Biochemist: The target is an NfeD-like C-terminal domain-containing protein from Thermoprotei.

Target sequence: MLAALFALAVYLASVSQPYYQLQSASYALAGLAALGAVAVAYLGYKVRQALRRRPADYKSQLIGAVGSAKTDIRPGQPGVVYVAGEEWTAVSDEEIKRGEEVAVVEVEGLTVKVKKVKSS

Starting nanobody: QVQLQESGGGLVQPGGSLRLSCAASGSNFRNYDMGWYRQPPGKQREWVATITTSGDTVYADSVKGRFAISRDNAKNTVYLQMNDLKPEDTAVYYCNAKRGNLPSWGQGTQVTVSS

In silico complex, binder last:
Amino acid sequence: MLAALFALAVYLASVSQPYYQLQSASYALAGLAALGAVAVAYLGYKVRQALRRRPADYKSQLIGAVGSAKTDIRPGQPGVVYVAGEEWTAVSDEEIKRGEEVAVVEVEGLTVKVKKVKSS
Amino acid sequence: QVQLQESGGGLVQPGGSLRLSCAASGSNFRNYDMGWYRQPPGKQREWVATITTSGDTVYADSVKGRFAISRDNAKNTVYLQMNDLKPEDTAVYYCNAKRGNLPSWGQGTQVTVSS
Repeated sequence: MLAALFALAVYLASVSQPYYQLQSASYALAGLAALGAVAVAYLGYKVRQALRRRPADYKSQLIGAVGSAKTDIRPGQPGVVYVAGEEWTAVSDEEIKRGEEVAVVEVEGLTVKVKKVKSS
Repeated sequence: QVQLQESGGGLVQPGGSLRLSCAASGSNFRNYDMGWYRQPPGKQREWVATITTSGDTVYADSVKGRFAISRDNAKNTVYLQMNDLKPEDTAVYYCNAKRGNLPSWGQGTQVTVSS
């Protein structure tokens, strides 16, 4: 009877301690590394996607958008407009006074071509 | 996130008239500047007209005097009345809603002006 209890105690000690703790720590570290790698890859993908879209998206947001002239604008005399939350260098084929509403009709680089908006 | 649905497109003879509608789903329609754009066959999408939140309007030179944009905030709808249609007006017409830097686009409706 004493020999059987001793054999059981040795068996339980050999199963329960050093191998289990090492294996558990490895799984936890692997899991954290995997989650971190997925998070970094996902964020990197989203950042690249957003950066590639910015130049094309600004034109589609500007053309047809309405803002206001911050300076006078005349044919041959560029001015400044406030459109889509930012100031832009603006040109026009018509005379526009400071404070008038304008719409963007063309975009070339960071310069916009504008027209007056009519009250109706 | 507003969703836009255009309707009223079709085939019409030169000199004819057509009225496009764009129904918006979602809240805050009153806060959007609404616009119409078109894409002719084989060409880039081009701006047609814009109506502001206050109801002021502006038109591309190619349609001024022939087209009229309007909005009905009670029905969450923007309209484009197209008169004196010409073959060069043939395009897919898109409705657009702009609020800040978040534009929303419809799926488009075909307008064909042909004899």

Structural biologist: Every structure and change in binding here is computed, and none has been checked by measurement.

Biochemist: True or false: with T50L and K98N, numbered sequentially along the nanobody, it binds less well than the starting design.

Structural biologist: True, it is predicted to bind less well. T50 in CDR2 hydrogen-bonds to the backbone of target G64, while K98 in CDR3 bonds to the backbone of target S60 and rests against A65. The variant has no reliable placement, and either swap could be responsible. The starting design remains our template.

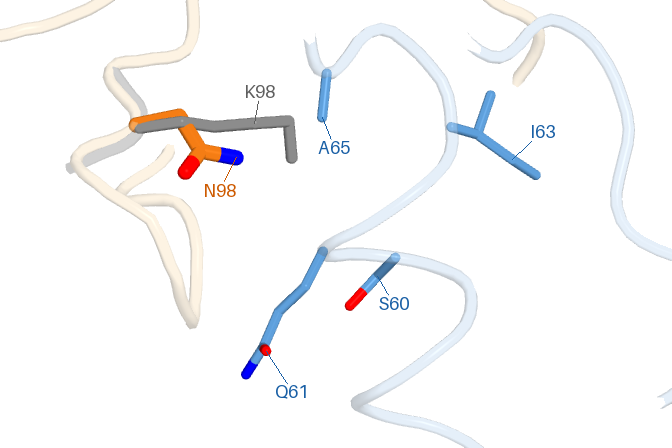
K98N near target S60, Q61 and A65, overlaid on the earlier pose, with the old side chain gray, the new one orange and target residues blue. Throughout, dashed lines are the polar contacts of just the one model drawn; only those that persist from model to model count as bonds in the text.

Biochemist: Is the T57H, V58D variant a stronger binder?

Structural biologist: No, it is predicted to be far weaker, with an uncertain pose. In CDR2, T57 pairs backbone to backbone with target K118, and V58 nestles against target A103, K115 and V117. Burying a charge on that largely nonpolar patch could be costly, though T57H may contribute.

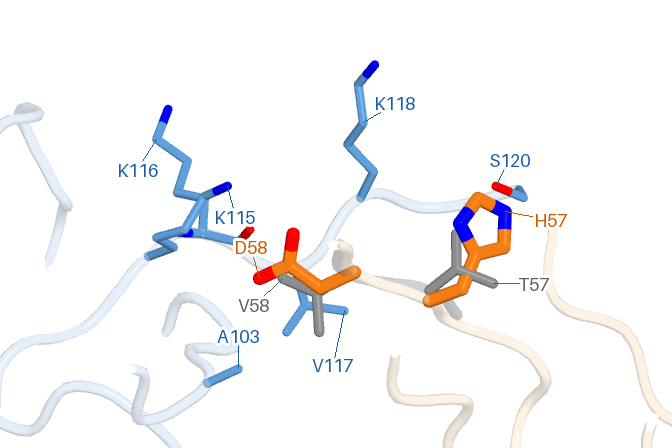
T57H and V58D overlaid on the earlier pose, near target A103, K115, V117 and K118.

Biochemist: In what direction, if any, would T50V alone move binding?

Structural biologist: Downward, in the prediction, and the pose becomes doubtful. Valine has nearly threonine's shape but lacks its hydroxyl, which suggests that the hydrogen bond to target G64 matters.

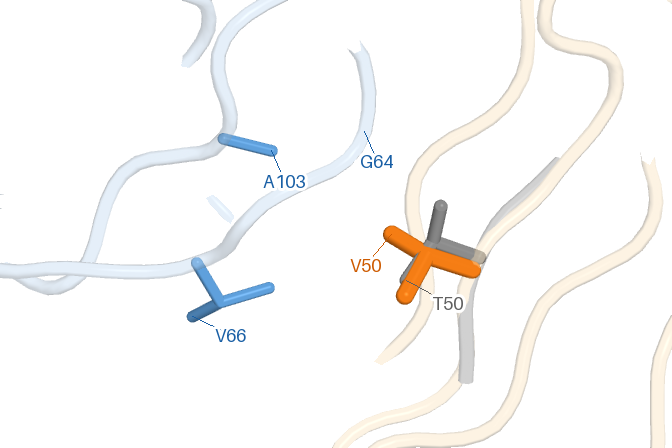
T50V beside target G64, V66 and A103.

Biochemist: Is binding gained or reduced with P103Q?

Structural biologist: Gained, by a large predicted margin. This CDR3 proline only leans on target Q61. Glutamine keeps that contact and hydrogen-bonds to both S60 and Q61, while the backbone of binder G100 gains a bond to Q61. An amide, able to donate and accept hydrogen bonds, seems well suited to this polar spot. This becomes the template.

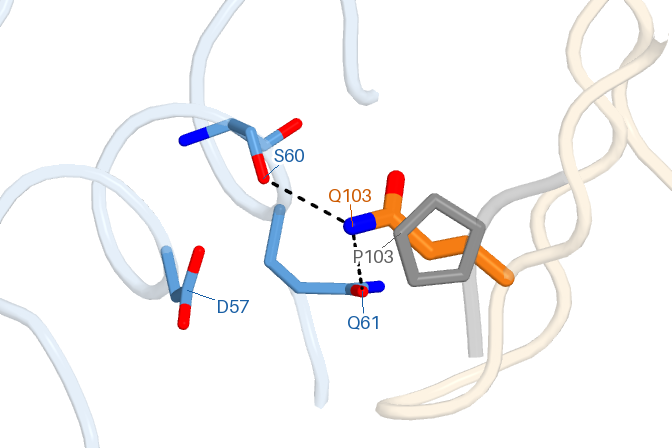
P103Q with target D57, S60 and Q61.

Biochemist: True or false: with T52I, the nanobody no longer binds as well as the template.

Structural biologist: False; it is expected to bind about as well. Both side chains at this CDR2 position lie against target V66, so the hydroxyl appears dispensable and the extra bulk unrewarded. The template keeps T52.

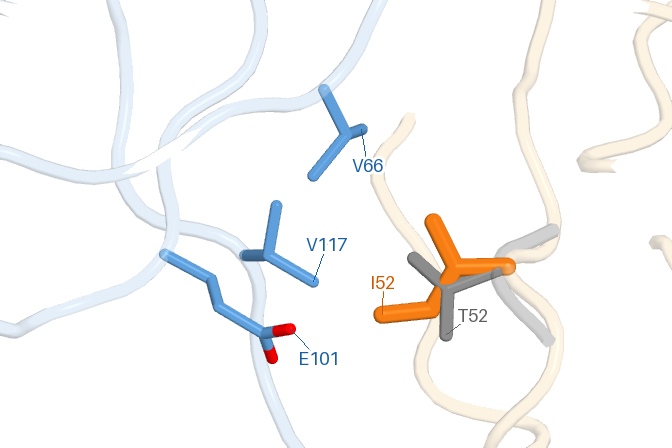
T52I near target V66, E101 and V117.

Biochemist: Does T57K with Y59N make a stronger binder?

Structural biologist: No, predicted binding is about the same. K57 loses the backbone bond to target K118 and only grazes V117, while binder T50 picks up contact with target V66. N59 keeps tyrosine's bond to target K115, which comes from the backbone and so needs no ring. Neither swap is kept.

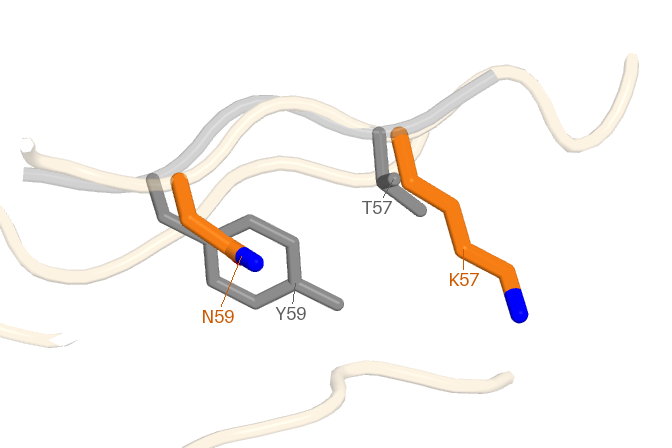
T57K and Y59N, with no target residue close enough to be drawn.

Biochemist: Which way, if any, would K98E with G100K move binding?

Structural biologist: Sharply downward, by prediction, with no dependable pose. Glutamate cannot donate lysine's hydrogen bond to the backbone of target S60, and lysine at 100 might disturb the loop whose backbone reaches target Q61. The two effects can't be separated.

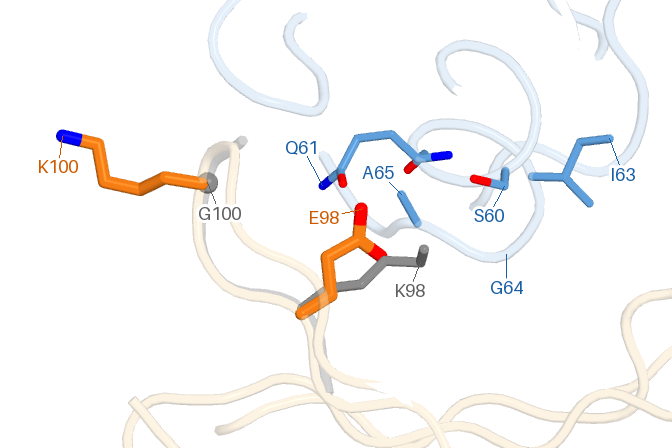
K98E and G100K overlaid on the earlier pose, near target S60, Q61 and A65.

Biochemist: Is binding gained or reduced with T50F?

Structural biologist: Greatly reduced in the model, and the placement is unreliable. Phenylalanine cannot replace the hydroxyl's bond to target G64, and its ring probably crowds the site too.

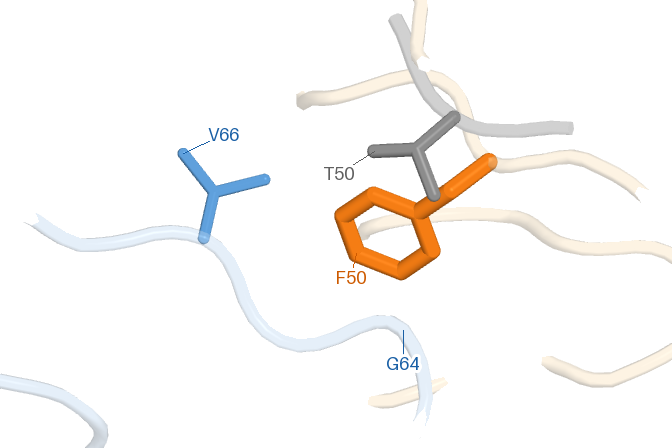
T50F beside target G64 and V66.

Biochemist: True or false: with Q103G, the nanobody falls short of the template.

Structural biologist: True, predicted binding is weaker. Glycine makes no lasting contact with the target, so the bonds to S60 and Q61 go, as does the one from binder G100 to Q61. That suggests glutamine's benefit comes from its own side chain, beyond simply removing proline.

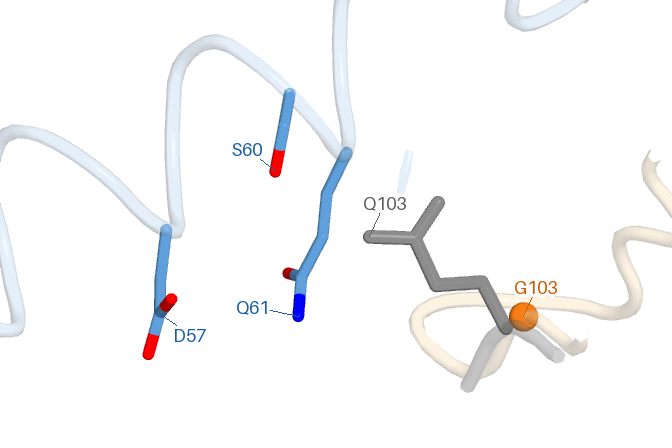
Q103G with target D57, S60 and Q61.

Biochemist: Is the T50R variant a stronger binder?

Structural biologist: No, it is computed to be much weaker, and its pose is unsettled. Arginine can donate hydrogen bonds, but is probably too long to stand in for threonine against the backbone of target G64.

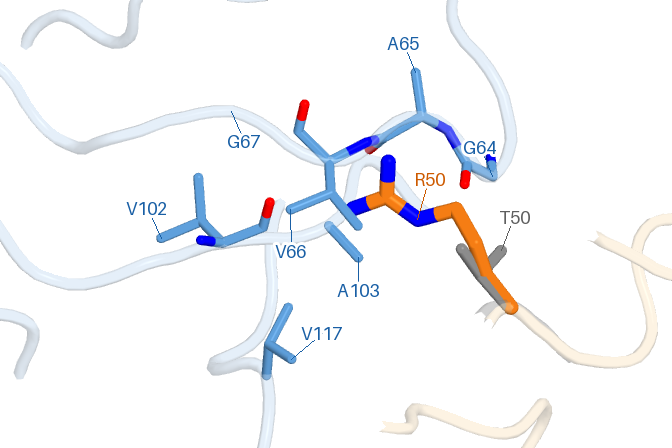
T50R overlaid on the earlier pose, near target G64, V66 and A103.

Biochemist: In what direction, if any, would D56G with G100Y move binding?

Structural biologist: Upward, according to the prediction. D56 in CDR2 forms a salt bridge with target K118 but also sits near the like charge of E101. Glycine gives up both and just skims the target from V117 to S120. Y100 retains the backbone bond to target Q61, and binder D33 and T52 gain contacts with target V66 and V117, respectively. Relief of repulsion may help, but neither swap can claim the credit alone. Both join the template.

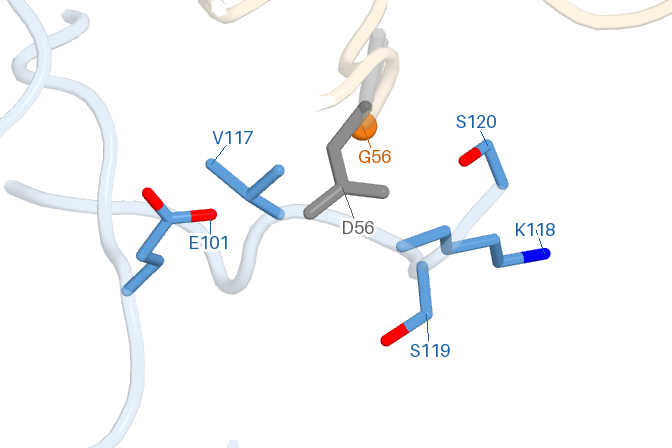
D56G near target E101, V117, K118, S119 and S120.

Biochemist: Is binding gained or reduced with D33V and V58E?

Structural biologist: Heavily reduced, as modelled, with no trustworthy pose. D33 in CDR1 touches target V66, which valine might seem to suit. But position 58 again brings an acid to the patch around target A103 and V117. That is my suspect, although neither acid is tested alone.

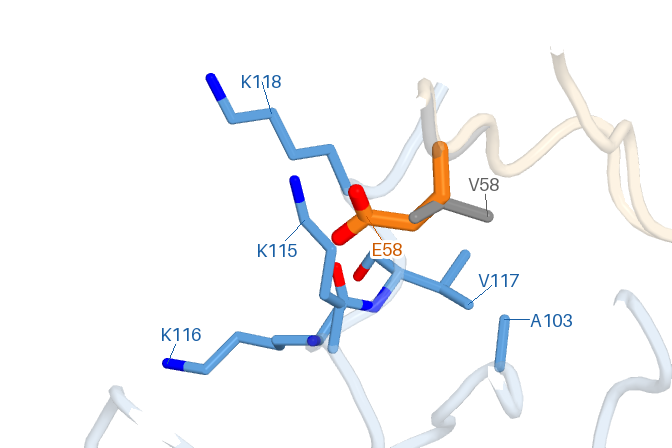
V58E overlaid on the earlier pose, near target A103, K115 and V117.

Biochemist: True or false: with T50N and G56L, the nanobody no longer matches the template.

Structural biologist: True, it is predicted to bind far less well, and its placement is unclear. Asparagine is polar but may lack the geometry for threonine's bond to target G64. Leucine also adds bulk where glycine passes close to the target's tail.

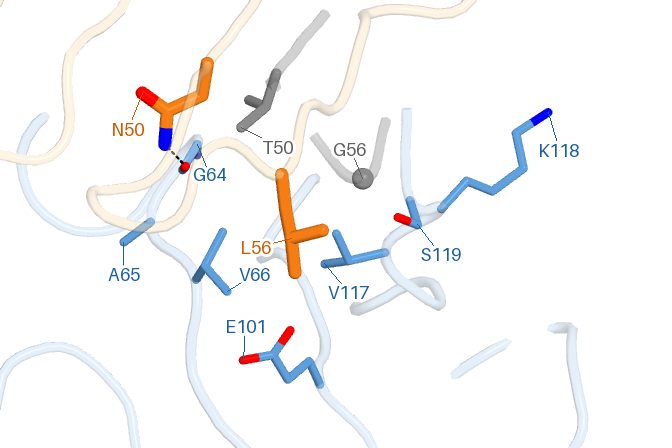
T50N and G56L near target G64, V66, V117 and K118.

Biochemist: Is the S54G, G55S variant stronger?

Structural biologist: No, it is expected to bind about as well. Position 54 loses its backbone bond to target S120, position 55 merely brushes S120 either way, and binder T52 gains contact with target E101. This edge of CDR2 seems tolerant. The template stays.

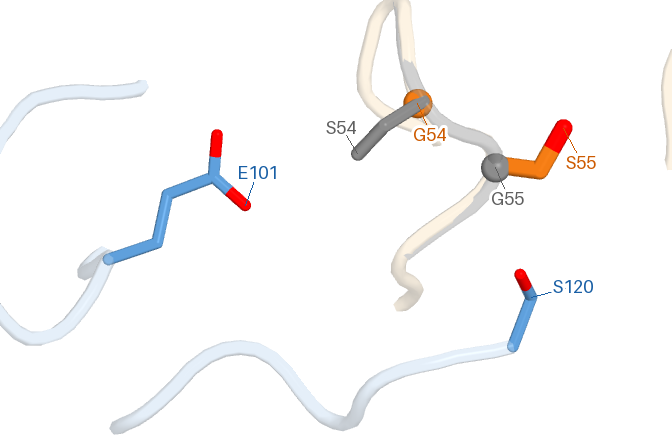
S54G and G55S near target E101 and S120.

Biochemist: Where, if anywhere, would T57D move binding?

Structural biologist: Nowhere much; predicted binding stays put. Aspartate preserves the backbone pairing with target K118 but forms no salt bridge with it, so the charge appears to add little. We keep T57.

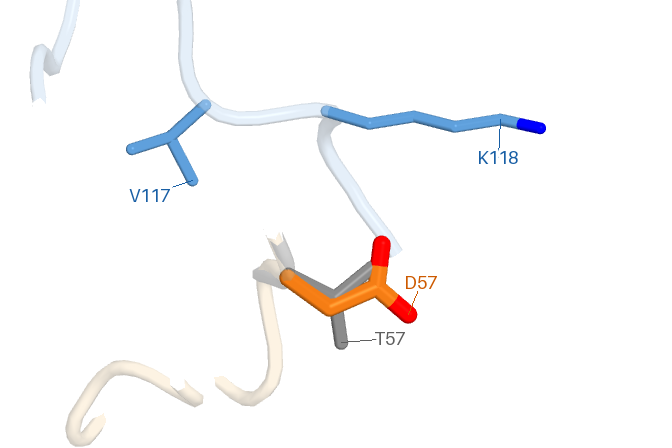
T57D beside target V117 and K118.

Biochemist: Is binding gained or reduced with Q103L?

Structural biologist: Reduced, the prediction says. Leucine still lies against target Q61 but cannot hydrogen-bond to S60. Binder Y100 and L102 also lose their backbone bonds to Q61, though K98 gains a contact with it. Similar size apparently cannot make up for the missing amide.

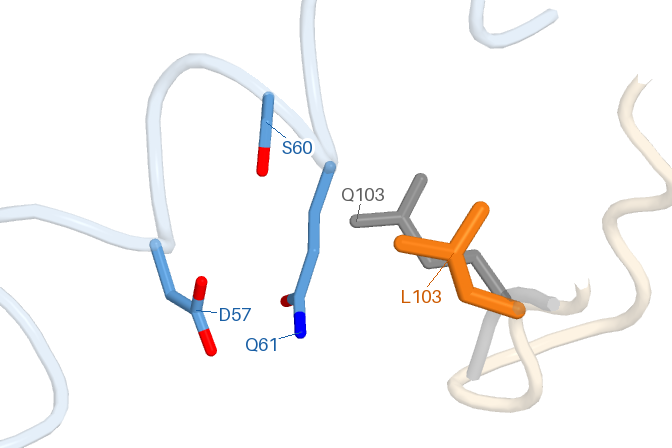
Q103L with target D57, S60 and Q61.

Biochemist: True or false: with T50Q and G56F, the nanobody binds less well than the template.

Structural biologist: True, far less well in the model, and without a credible pose. Glutamine may be too long for the bond to target G64, and phenylalanine may crowd the tail around target K118. Either could account for the drop.

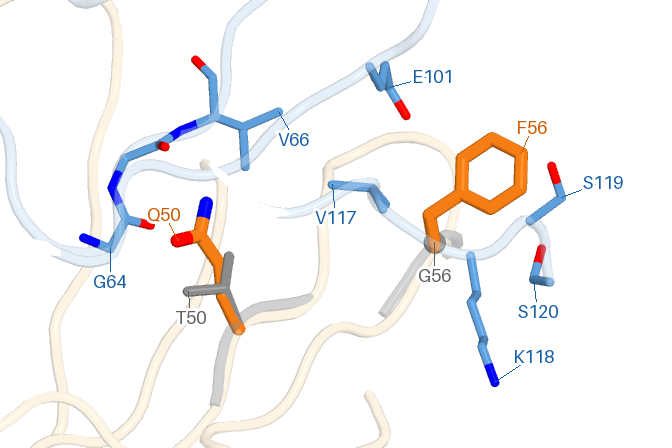
T50Q and G56F overlaid on the earlier pose, near target G64, V66, V117 and K118.

Biochemist: Is the Y59Q, N101P variant a stronger binder?

Structural biologist: No, it is predicted to bind about as well. Q59 loses the backbone bond to target K115. In CDR3, N101 only grazes target Q61 and A84, whereas P101 bonds to Q61 through its backbone. Binder Y100 and L102 lose their bonds to Q61, while Y100 gains contact with target A84 and G85. These changes may roughly cancel, and the template stays.

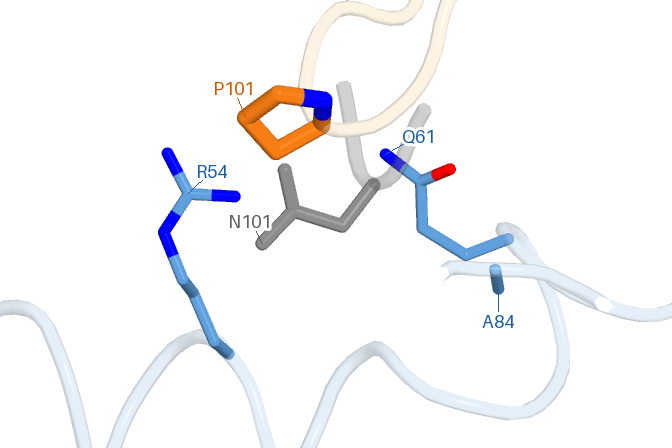
N101P near target R54, Q61 and A84.

Biochemist: Which design is best overall?

Structural biologist: The one carrying D56G, G100Y and P103Q. It is predicted to bind far better than the start, with a confidently modelled interface.

Final sequence: QVQLQESGGGLVQPGGSLRLSCAASGSNFRNYDMGWYRQPPGKQREWVATITTSGGTVYADSVKGRFAISRDNAKNTVYLQMNDLKPEDTAVYYCNAKRYNLQSWGQGTQVTVSS

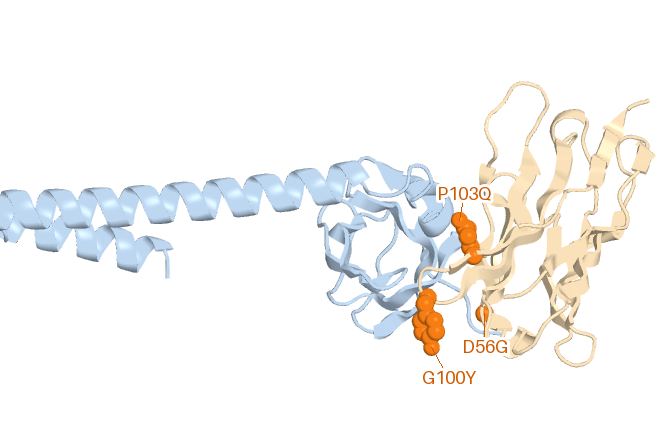
The final complex, with the target pale blue, the binder pale orange and side chains that differ from the start as orange spheres.

Biochemist: What does this target want from a binder?

Structural biologist: The predictions favor hydrogen bonds to its exposed backbone, flanked by nonpolar contact. Binder T50 supplies a small hydroxyl for target G64, and every variant replacing it fares worse. Q103 offers an amide to target S60 and Q61, where proline, glycine and leucine do less well. K98 donates bonds to the same stretch, and V58 covers target A103 and V117, though both are only changed in paired swaps.

Framework contacts persist untested: Y37 with target I63, W47 with target G64 and V105, and D61 in a salt bridge with target K115. Binder positions 52, 54, 55, 57, 59 and 101 tolerate the swaps tried.

The predictions favor keeping G56 and Y100 as a pair, and avoiding bulk or a lost hydroxyl at 50. More tentatively, they argue against acids at 58 or 98 and large side chains at 56.